The binding site on this YbjN domain-containing protein posed a problem of mixed chemistry. Aromatic and aliphatic side chains lay among glutamates and arginines, so a binder had to cover greasy patches without stranding the charges beside them.

The target sequence: MTTADPPAADAVSAFLDDYAQQRPEAARFARLLLDDGSRVVSAWGPEQMAVWHLEVQRGGMLVMFHSERGYAEWPRIVRSSVPGPHWDEYRPIGLAVFAWARAHGVPFRLDGPDDFDHDLEAYGLDALDWLDRVGDAPLQRVYQAWIDHRLARGARDESRQRSHAVAAMEAAAGGGHVGN

The starting binder, a helical miniprotein of 72 residues and the first lead: MTLDEVFDYLYDNLEDDDAKDEYRFIFRYYYVKKGMEPSEAIIKAMEELIEKYPDLPGADEILEFIKENLGS

The predicted pose of the binder on its target:
């Protein structure tokens, strides 16, 4: 007759316990979201290839937590849409925090992809709520700068390529320097 | 080759960590959200990655390898 379609809270907690082994700060952020009333909109797994994910909604924003074959990825965000966001619309949450920090004069450093879940407990909710209010453009500018300078160049020196991408993101987030 | 062995090959030969993360995300989209068969999703995700990043080193060779070893 009726069943609970969303996973039980125990299943979500089991995912987050596993996810936390590699990304403990992002896992704590997921629990913060849930404790602050965010809704589980999708949970899946474990499936073939040990694929797990958890997607939660806060306001108009979705946050995706994903693990595959023991690789816990930094969370991604996207604006909720019908019938659902395309894969190419999701953005690393660290870029959202970066864009928010620059817009608000908050010191924040992003040293590369491995730091895309840095300081989420401190700033993650503020970044989400801000983007929900102001729209996607600030995040999209930073993301486009990252992708254009990170992957499109095909460079094998990841450290140098990452530094170029960060510099491009700084420019995209701040625009020009007036009166310099 | 098993699916796990194909993923091992793929991740060993994608030399960019951002590319690996993007591939995993695209695969999940097709496998989980679109309900695509795993072997089909593996190929589709690599095709999408190459389309988005056409200069990604070695990606065409990887795609050909996985097609040959998953092929039917």

All structures and outcomes below came from comparing computed models, and none was measured.

## Candidate 1: P57Y

With P57Y in place, the binder was predicted to match the current lead. The loop proline had only grazed target G154, whereas tyrosine packed against target R156 and hydrogen-bonded to it. Binder Y31 also gained a hydrogen bond to target Q48. These extra contacts brought no evident advantage, and the mutation was not kept.

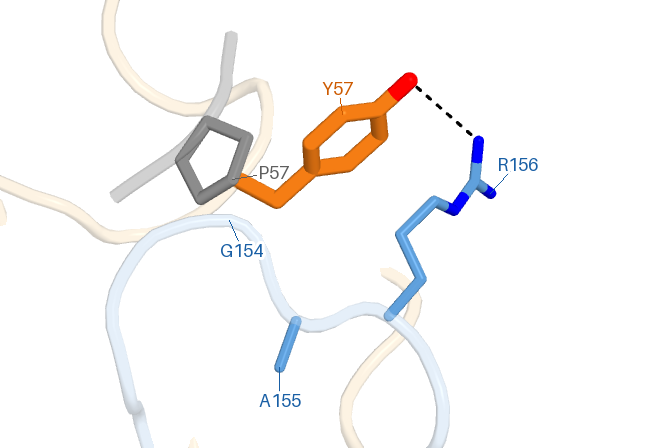
P57Y near target G154 and R156, with the old side chain gray, the new one orange and target residues blue. Dashes in these pictures mark polar contacts in a single prediction; the text follows the consensus of the predictions, so the two can differ.

## Candidate 2: D8Y, I26F, Y31N

The predicted affinity conferred by D8Y, I26F and Y31N trailed far behind the lead's. In helix 1, D8 had formed a salt bridge with target R69, which tyrosine cannot do. In helix 2, I26 had rested on target W87, and Y31 had brushed target Q48 and V51. No reliable pose emerged, so the missing charge was only one possible cause.

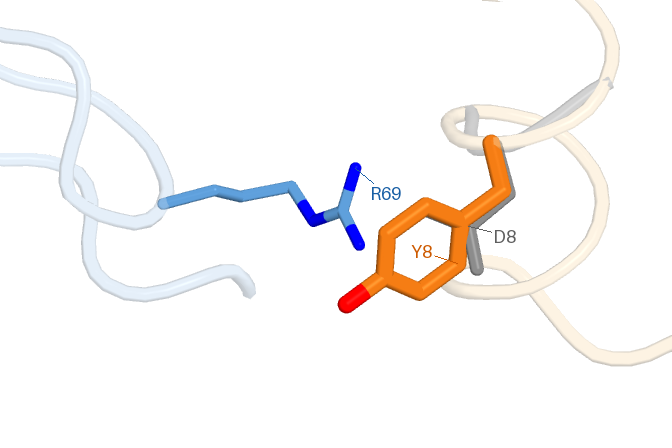
D8Y beside target R69, with the variant laid onto the lead's pose.

## Candidate 3: V32S, K52T, Y53R

The V32S, K52T, Y53R variant was dropped for weaker predicted binding. V32 had contacted target W44, and loop residue Y53 had covered target I147 and L151. From helix 3, K52 had engaged target W87 by packing, D88 by a salt bridge and Y143 by a hydrogen bond. Shorter or more polar replacements plausibly served these patches poorly, although their placement was uncertain.

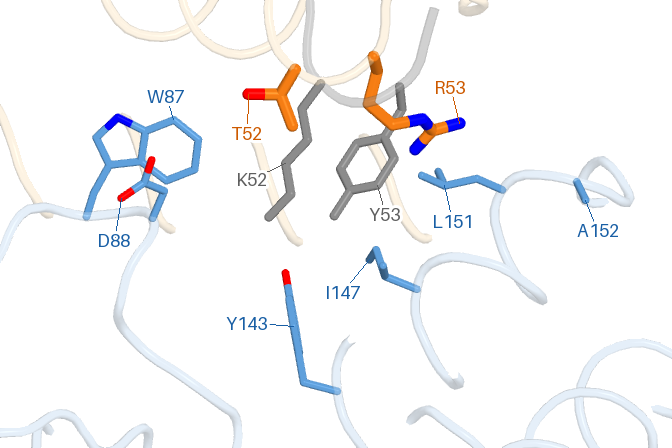
K52T and Y53R among target W87, D88, Y143, I147 and L151.

## Candidate 4: D8N, D18E, K52I

Incorporating D8N, D18E and K52I was expected to reduce affinity. The original residues had formed salt bridges with target R69, R150 and D88, respectively. D8N and K52I removed charges, while D18E lengthened an acidic side chain in helix 2. Disrupted ion pairing was a reasonable inference, but there was no dependable pose to check.

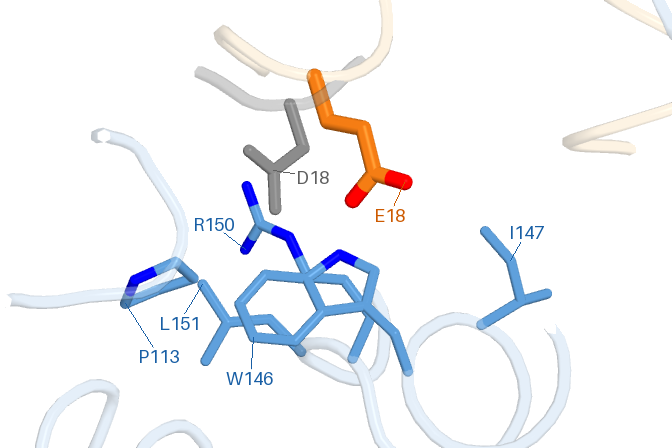
D18E near target W146, I147, R150 and L151.

## Candidate 5: L3P

With L3P on the binder, computed affinity fell sharply relative to the lead. Leucine had packed against target M49 from the start of helix 1. Proline offers less reach and constrains the backbone. Either might have mattered, but the complex could not be modelled with confidence.

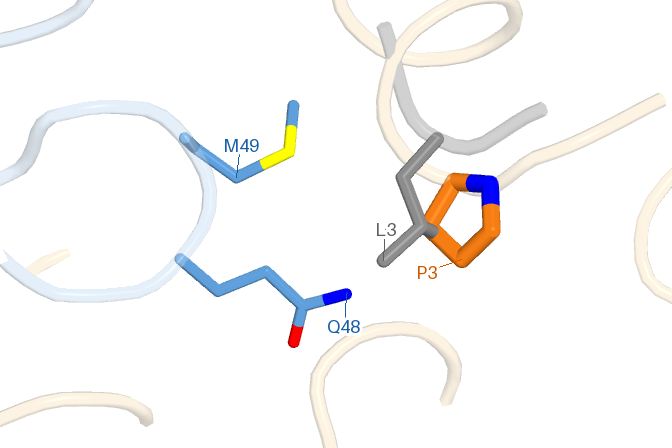
L3P beside target Q48 and M49, with the variant superimposed on the lead's pose.

## Candidate 6: D8L, E15Q, R24H

With D8L, E15Q and R24H in place, the modelled binder underperformed the lead. Loop residue E15 had no stable target partner, but D8 had paired with target R69, and R24 in helix 2 had lain against target E68, Y71 and E73. Histidine, shorter and mostly neutral, probably suited that acidic patch less well, though the new contacts were unresolved.

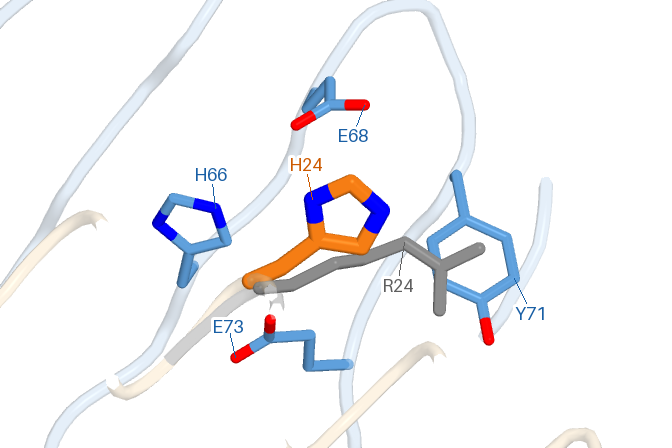
R24H among target H66, E68, Y71 and E73.

## Candidate 7: R24M, I26W, Y29F

The affinity computed for R24M, I26W and Y29F lay far below the lead's. Methionine removed the positive charge near the target's glutamates. Tryptophan added bulk where I26 had met target W87, and phenylalanine deleted the hydroxyl from a ring that had contacted target H86 and W87. No trustworthy pose distinguished these possible causes.

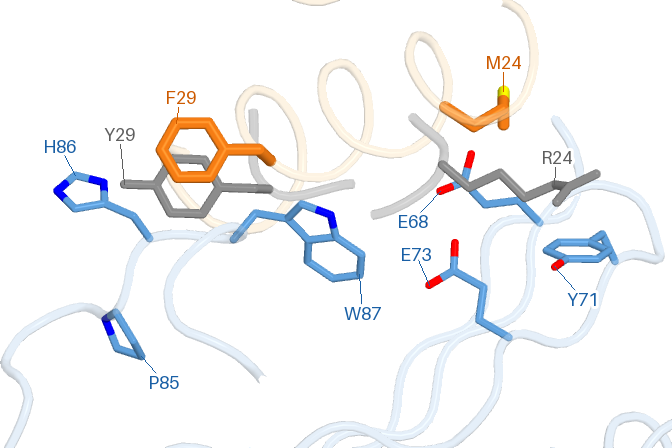
Y29F and R24M with target E68, Y71, E73, H86 and W87.

## Candidate 8: D17R, Y31L, E48V

The D17R, Y31L, E48V variant was predicted to bind worse and was set aside. Reversing the charge of D17 could have relieved repulsion from target E158. However, the other mutations altered E48, which had leaned on target W87, and Y31, which had skimmed target Q48 and V51. The pose was uncertain, and any benefit of the reversal stayed hidden.

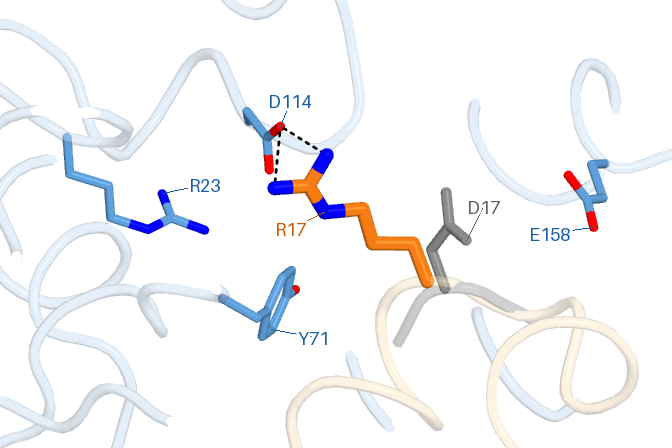
D17R with target R23, Y71, D114 and E158.

## Candidate 9: I26W, F27R, K52Y

Incorporating I26W, F27R and K52Y greatly reduced predicted affinity. I26 and K52 had both touched target W87, where larger rings might have caused crowding, and tyrosine could not retain the salt bridge to target D88. F27 had made no persistent target contact, so arginine there may have disturbed the binder itself. Without a credible pose, these remained conjectures.

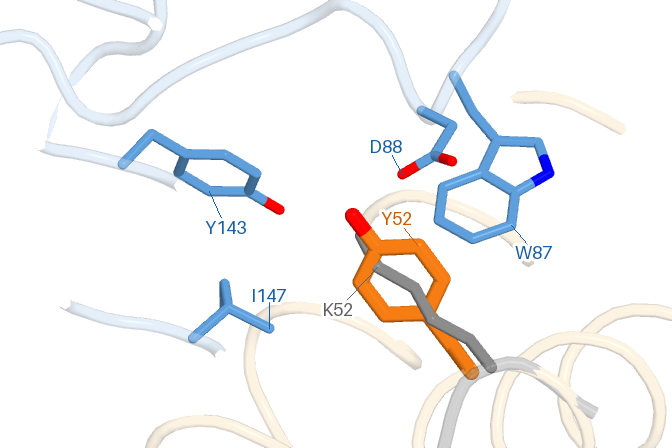
K52Y near target W87, D88 and Y143, with the variant placed in the lead's pose.

## Candidate 10: E15D, R24F, Y29S

For the binder carrying E15D, R24F and Y29S, modelled affinity decreased. E15D was a conservative loop change. Phenylalanine offered no charge to target E68 and E73, and serine lacked the ring that had covered target H86 and W87. Both losses were plausible contributors, though the binding geometry was unsettled.

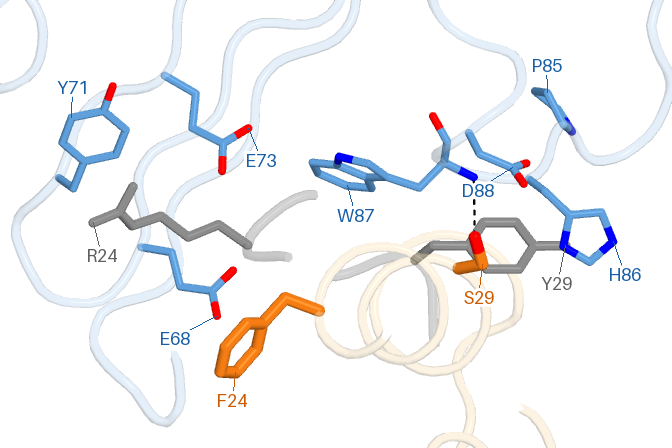
Y29S and R24F near target E68, Y71, E73, H86 and W87.

## Candidate 11: F25M

With F25M in place, the binder appeared to equal the lead in predicted affinity. In mid-helix 2, phenylalanine had nestled among target M64, R76, W87 and Y90. Methionine retained R76 and W87, while binder D18 gained packing against target L151. A flexible hydrophobe seemed adequate here, but the lead kept F25.

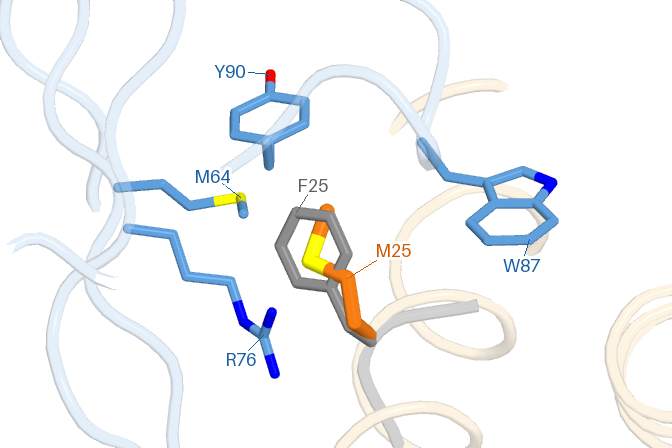
F25M among target M64, R76, W87 and Y90.

## Candidate 12: R24L, V32W, Y53A

The expected affinity with R24L, V32W and Y53A fell far short of the lead's. Leucine removed the charge at binder position 24, tryptophan demanded more room beside target W44, and alanine gave up the ring that had covered target I147 and L151. The variant could not be placed reliably, and the blame could not be divided.

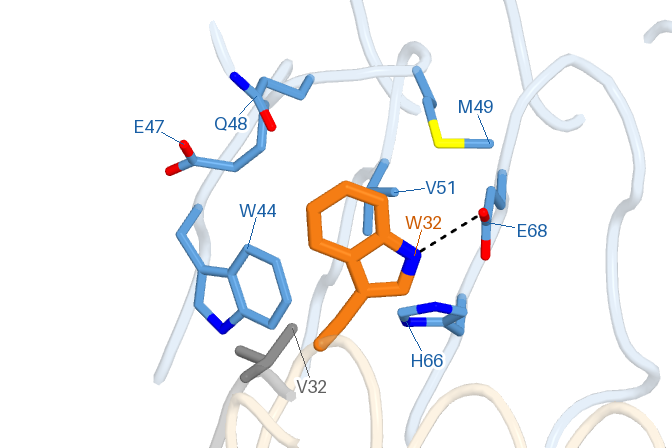
V32W near target W44, Q48, V51 and H66.

## Candidate 13: D8E, D16E, F27E

The D8E, D16E, F27E variant was discarded, with much weaker computed binding. Lengthening the aspartates preserved charge but may have misaligned their salt bridges to target R69 and R150. F27E replaced a hydrophobic ring with an acid in the neighbourhood of target E68. Repulsion was conceivable, but no convincing pose supported it.

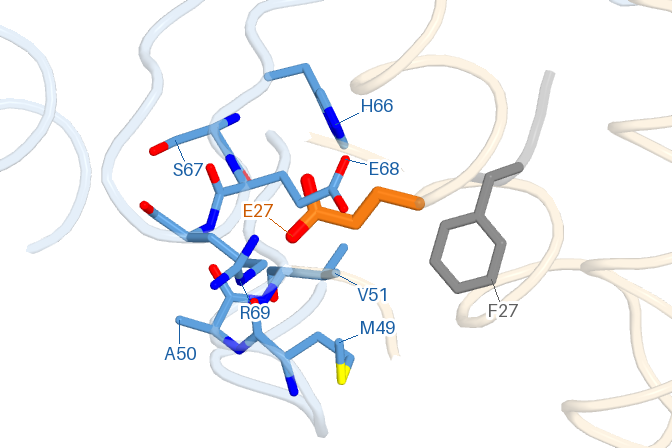
F27E near target M49, V51 and E68, with the variant overlaid on the lead's pose.

## Candidate 14: L3P, R28A, D55G

Incorporating L3P, R28A and D55G was predicted to boost affinity greatly, and this candidate became the current lead. P3 only grazed target M49, and loop residue G55 lost the aspartate's faint contact with target A152. In helix 2, A28 still packed against target H66, as arginine had, while binder P38 gained contact with target Q48.

Removing a bulky charged group may have let helix 2 settle against the target's strands, but no variant isolated R28A. Context evidently mattered, since L3P alone had been strongly unfavorable.

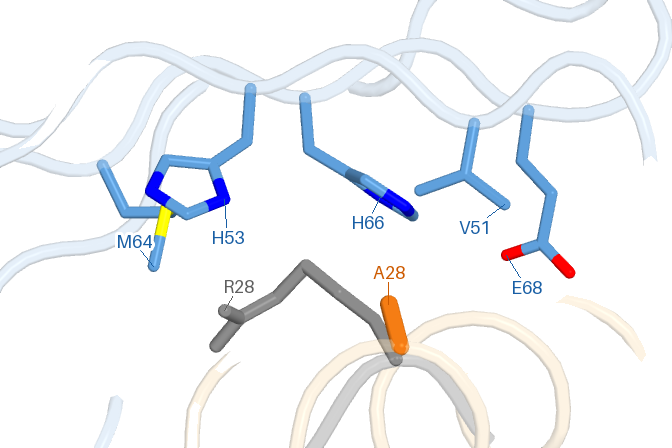
R28A facing target V51, H53, M64, H66 and E68.

## Candidate 15: R24V

With R24V on the binder, predicted affinity dropped far below that of the new lead. Arginine had packed against target E68 and Y71 and formed a salt bridge with target E73. Valine touched both glutamates but lost the bridge and the tyrosine contact, probably leaving the acids uncompensated.

Elsewhere, binder E22 traded packing on target W87 for a salt bridge with target R76, F25 gained contacts with target M64 and E73, and V32 lost target H53. The lead retained R24.

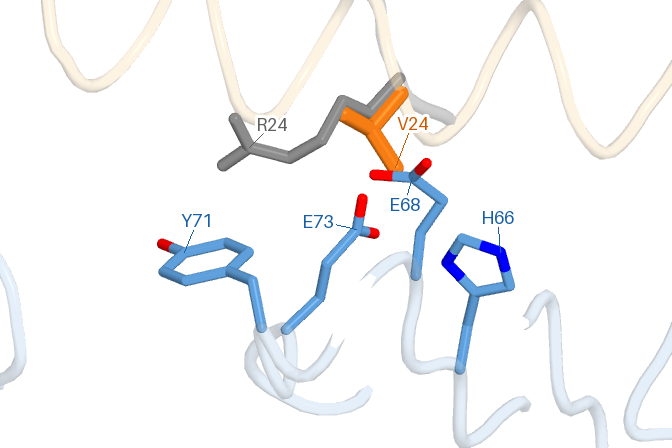
R24V beside target H66, E68, Y71 and E73.

## Candidate 16: A28V

With A28V in place, the binder was predicted to outbind the lead, and the mutation was kept. Alanine had reached only target H66, whereas valine also met target V51 and E68, suggesting that a small branched hydrophobe filled the space better.

Binder R24 gained a salt bridge to target E68, F25 packed against target M64, and Y29 hydrogen-bonded to the backbone of target P85. These gains apparently outweighed losing the salt bridge from D16 to target R150 and the hydrogen bond from K33 to target Y90.

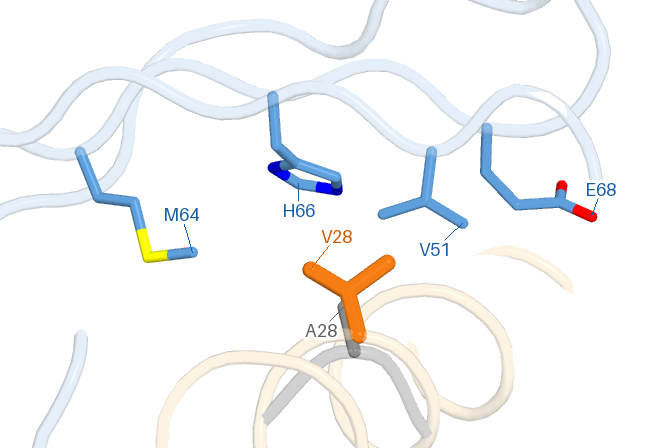
A28V among target V51, M64, H66 and E68.

## What the target favored

Candidate 16 was the best design overall. It differed from the start by L3P, R28V and D55G, with far better predicted binding and a confidently modelled interface.

Its sequence: MTPDEVFDYLYDNLEDDDAKDEYRFIFVYYYVKKGMEPSEAIIKAMEELIEKYPGLPGADEILEFIKENLGS

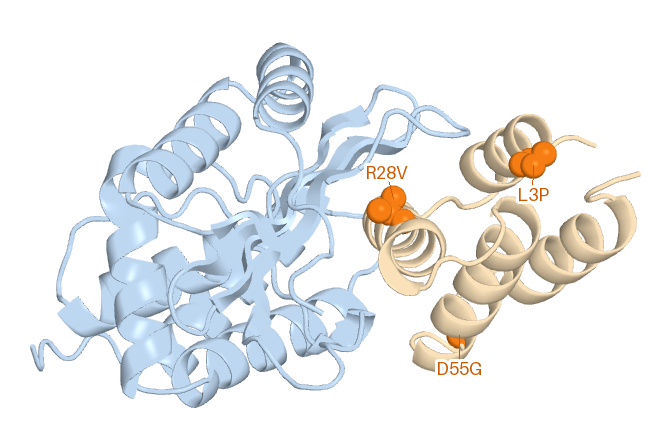
The final complex, with the target pale blue, the binder pale orange and side chains that differ from the start as orange spheres.

The predictions favored an interface carried by binder helix 2. The clearest preferences were a compact hydrophobe at position 28, against target V51 and H66, and arginine at 24, beside target E68 and Y71. Position 25 accepted phenylalanine or methionine against target R76 and W87.

Other preferences rested on modelled contacts and combined mutations. Binder I26, Y29, Y30, E48 and K52 supplied packing surface around target W87, while Y31 and V32 covered target W44, and Y53 met target L151. Acids at binder positions 4, 8, 16 and 18 paired with target R69, R150 and R153.

The models argued most directly against replacing binder R24. More tentatively, they discouraged bulky aromatics at 26 and 32, a long charged residue at 28, charges at 27, and substitutions of D8 or K52. Proline at 3 was unfavorable alone and was tolerated only alongside the changes at 28 and 55.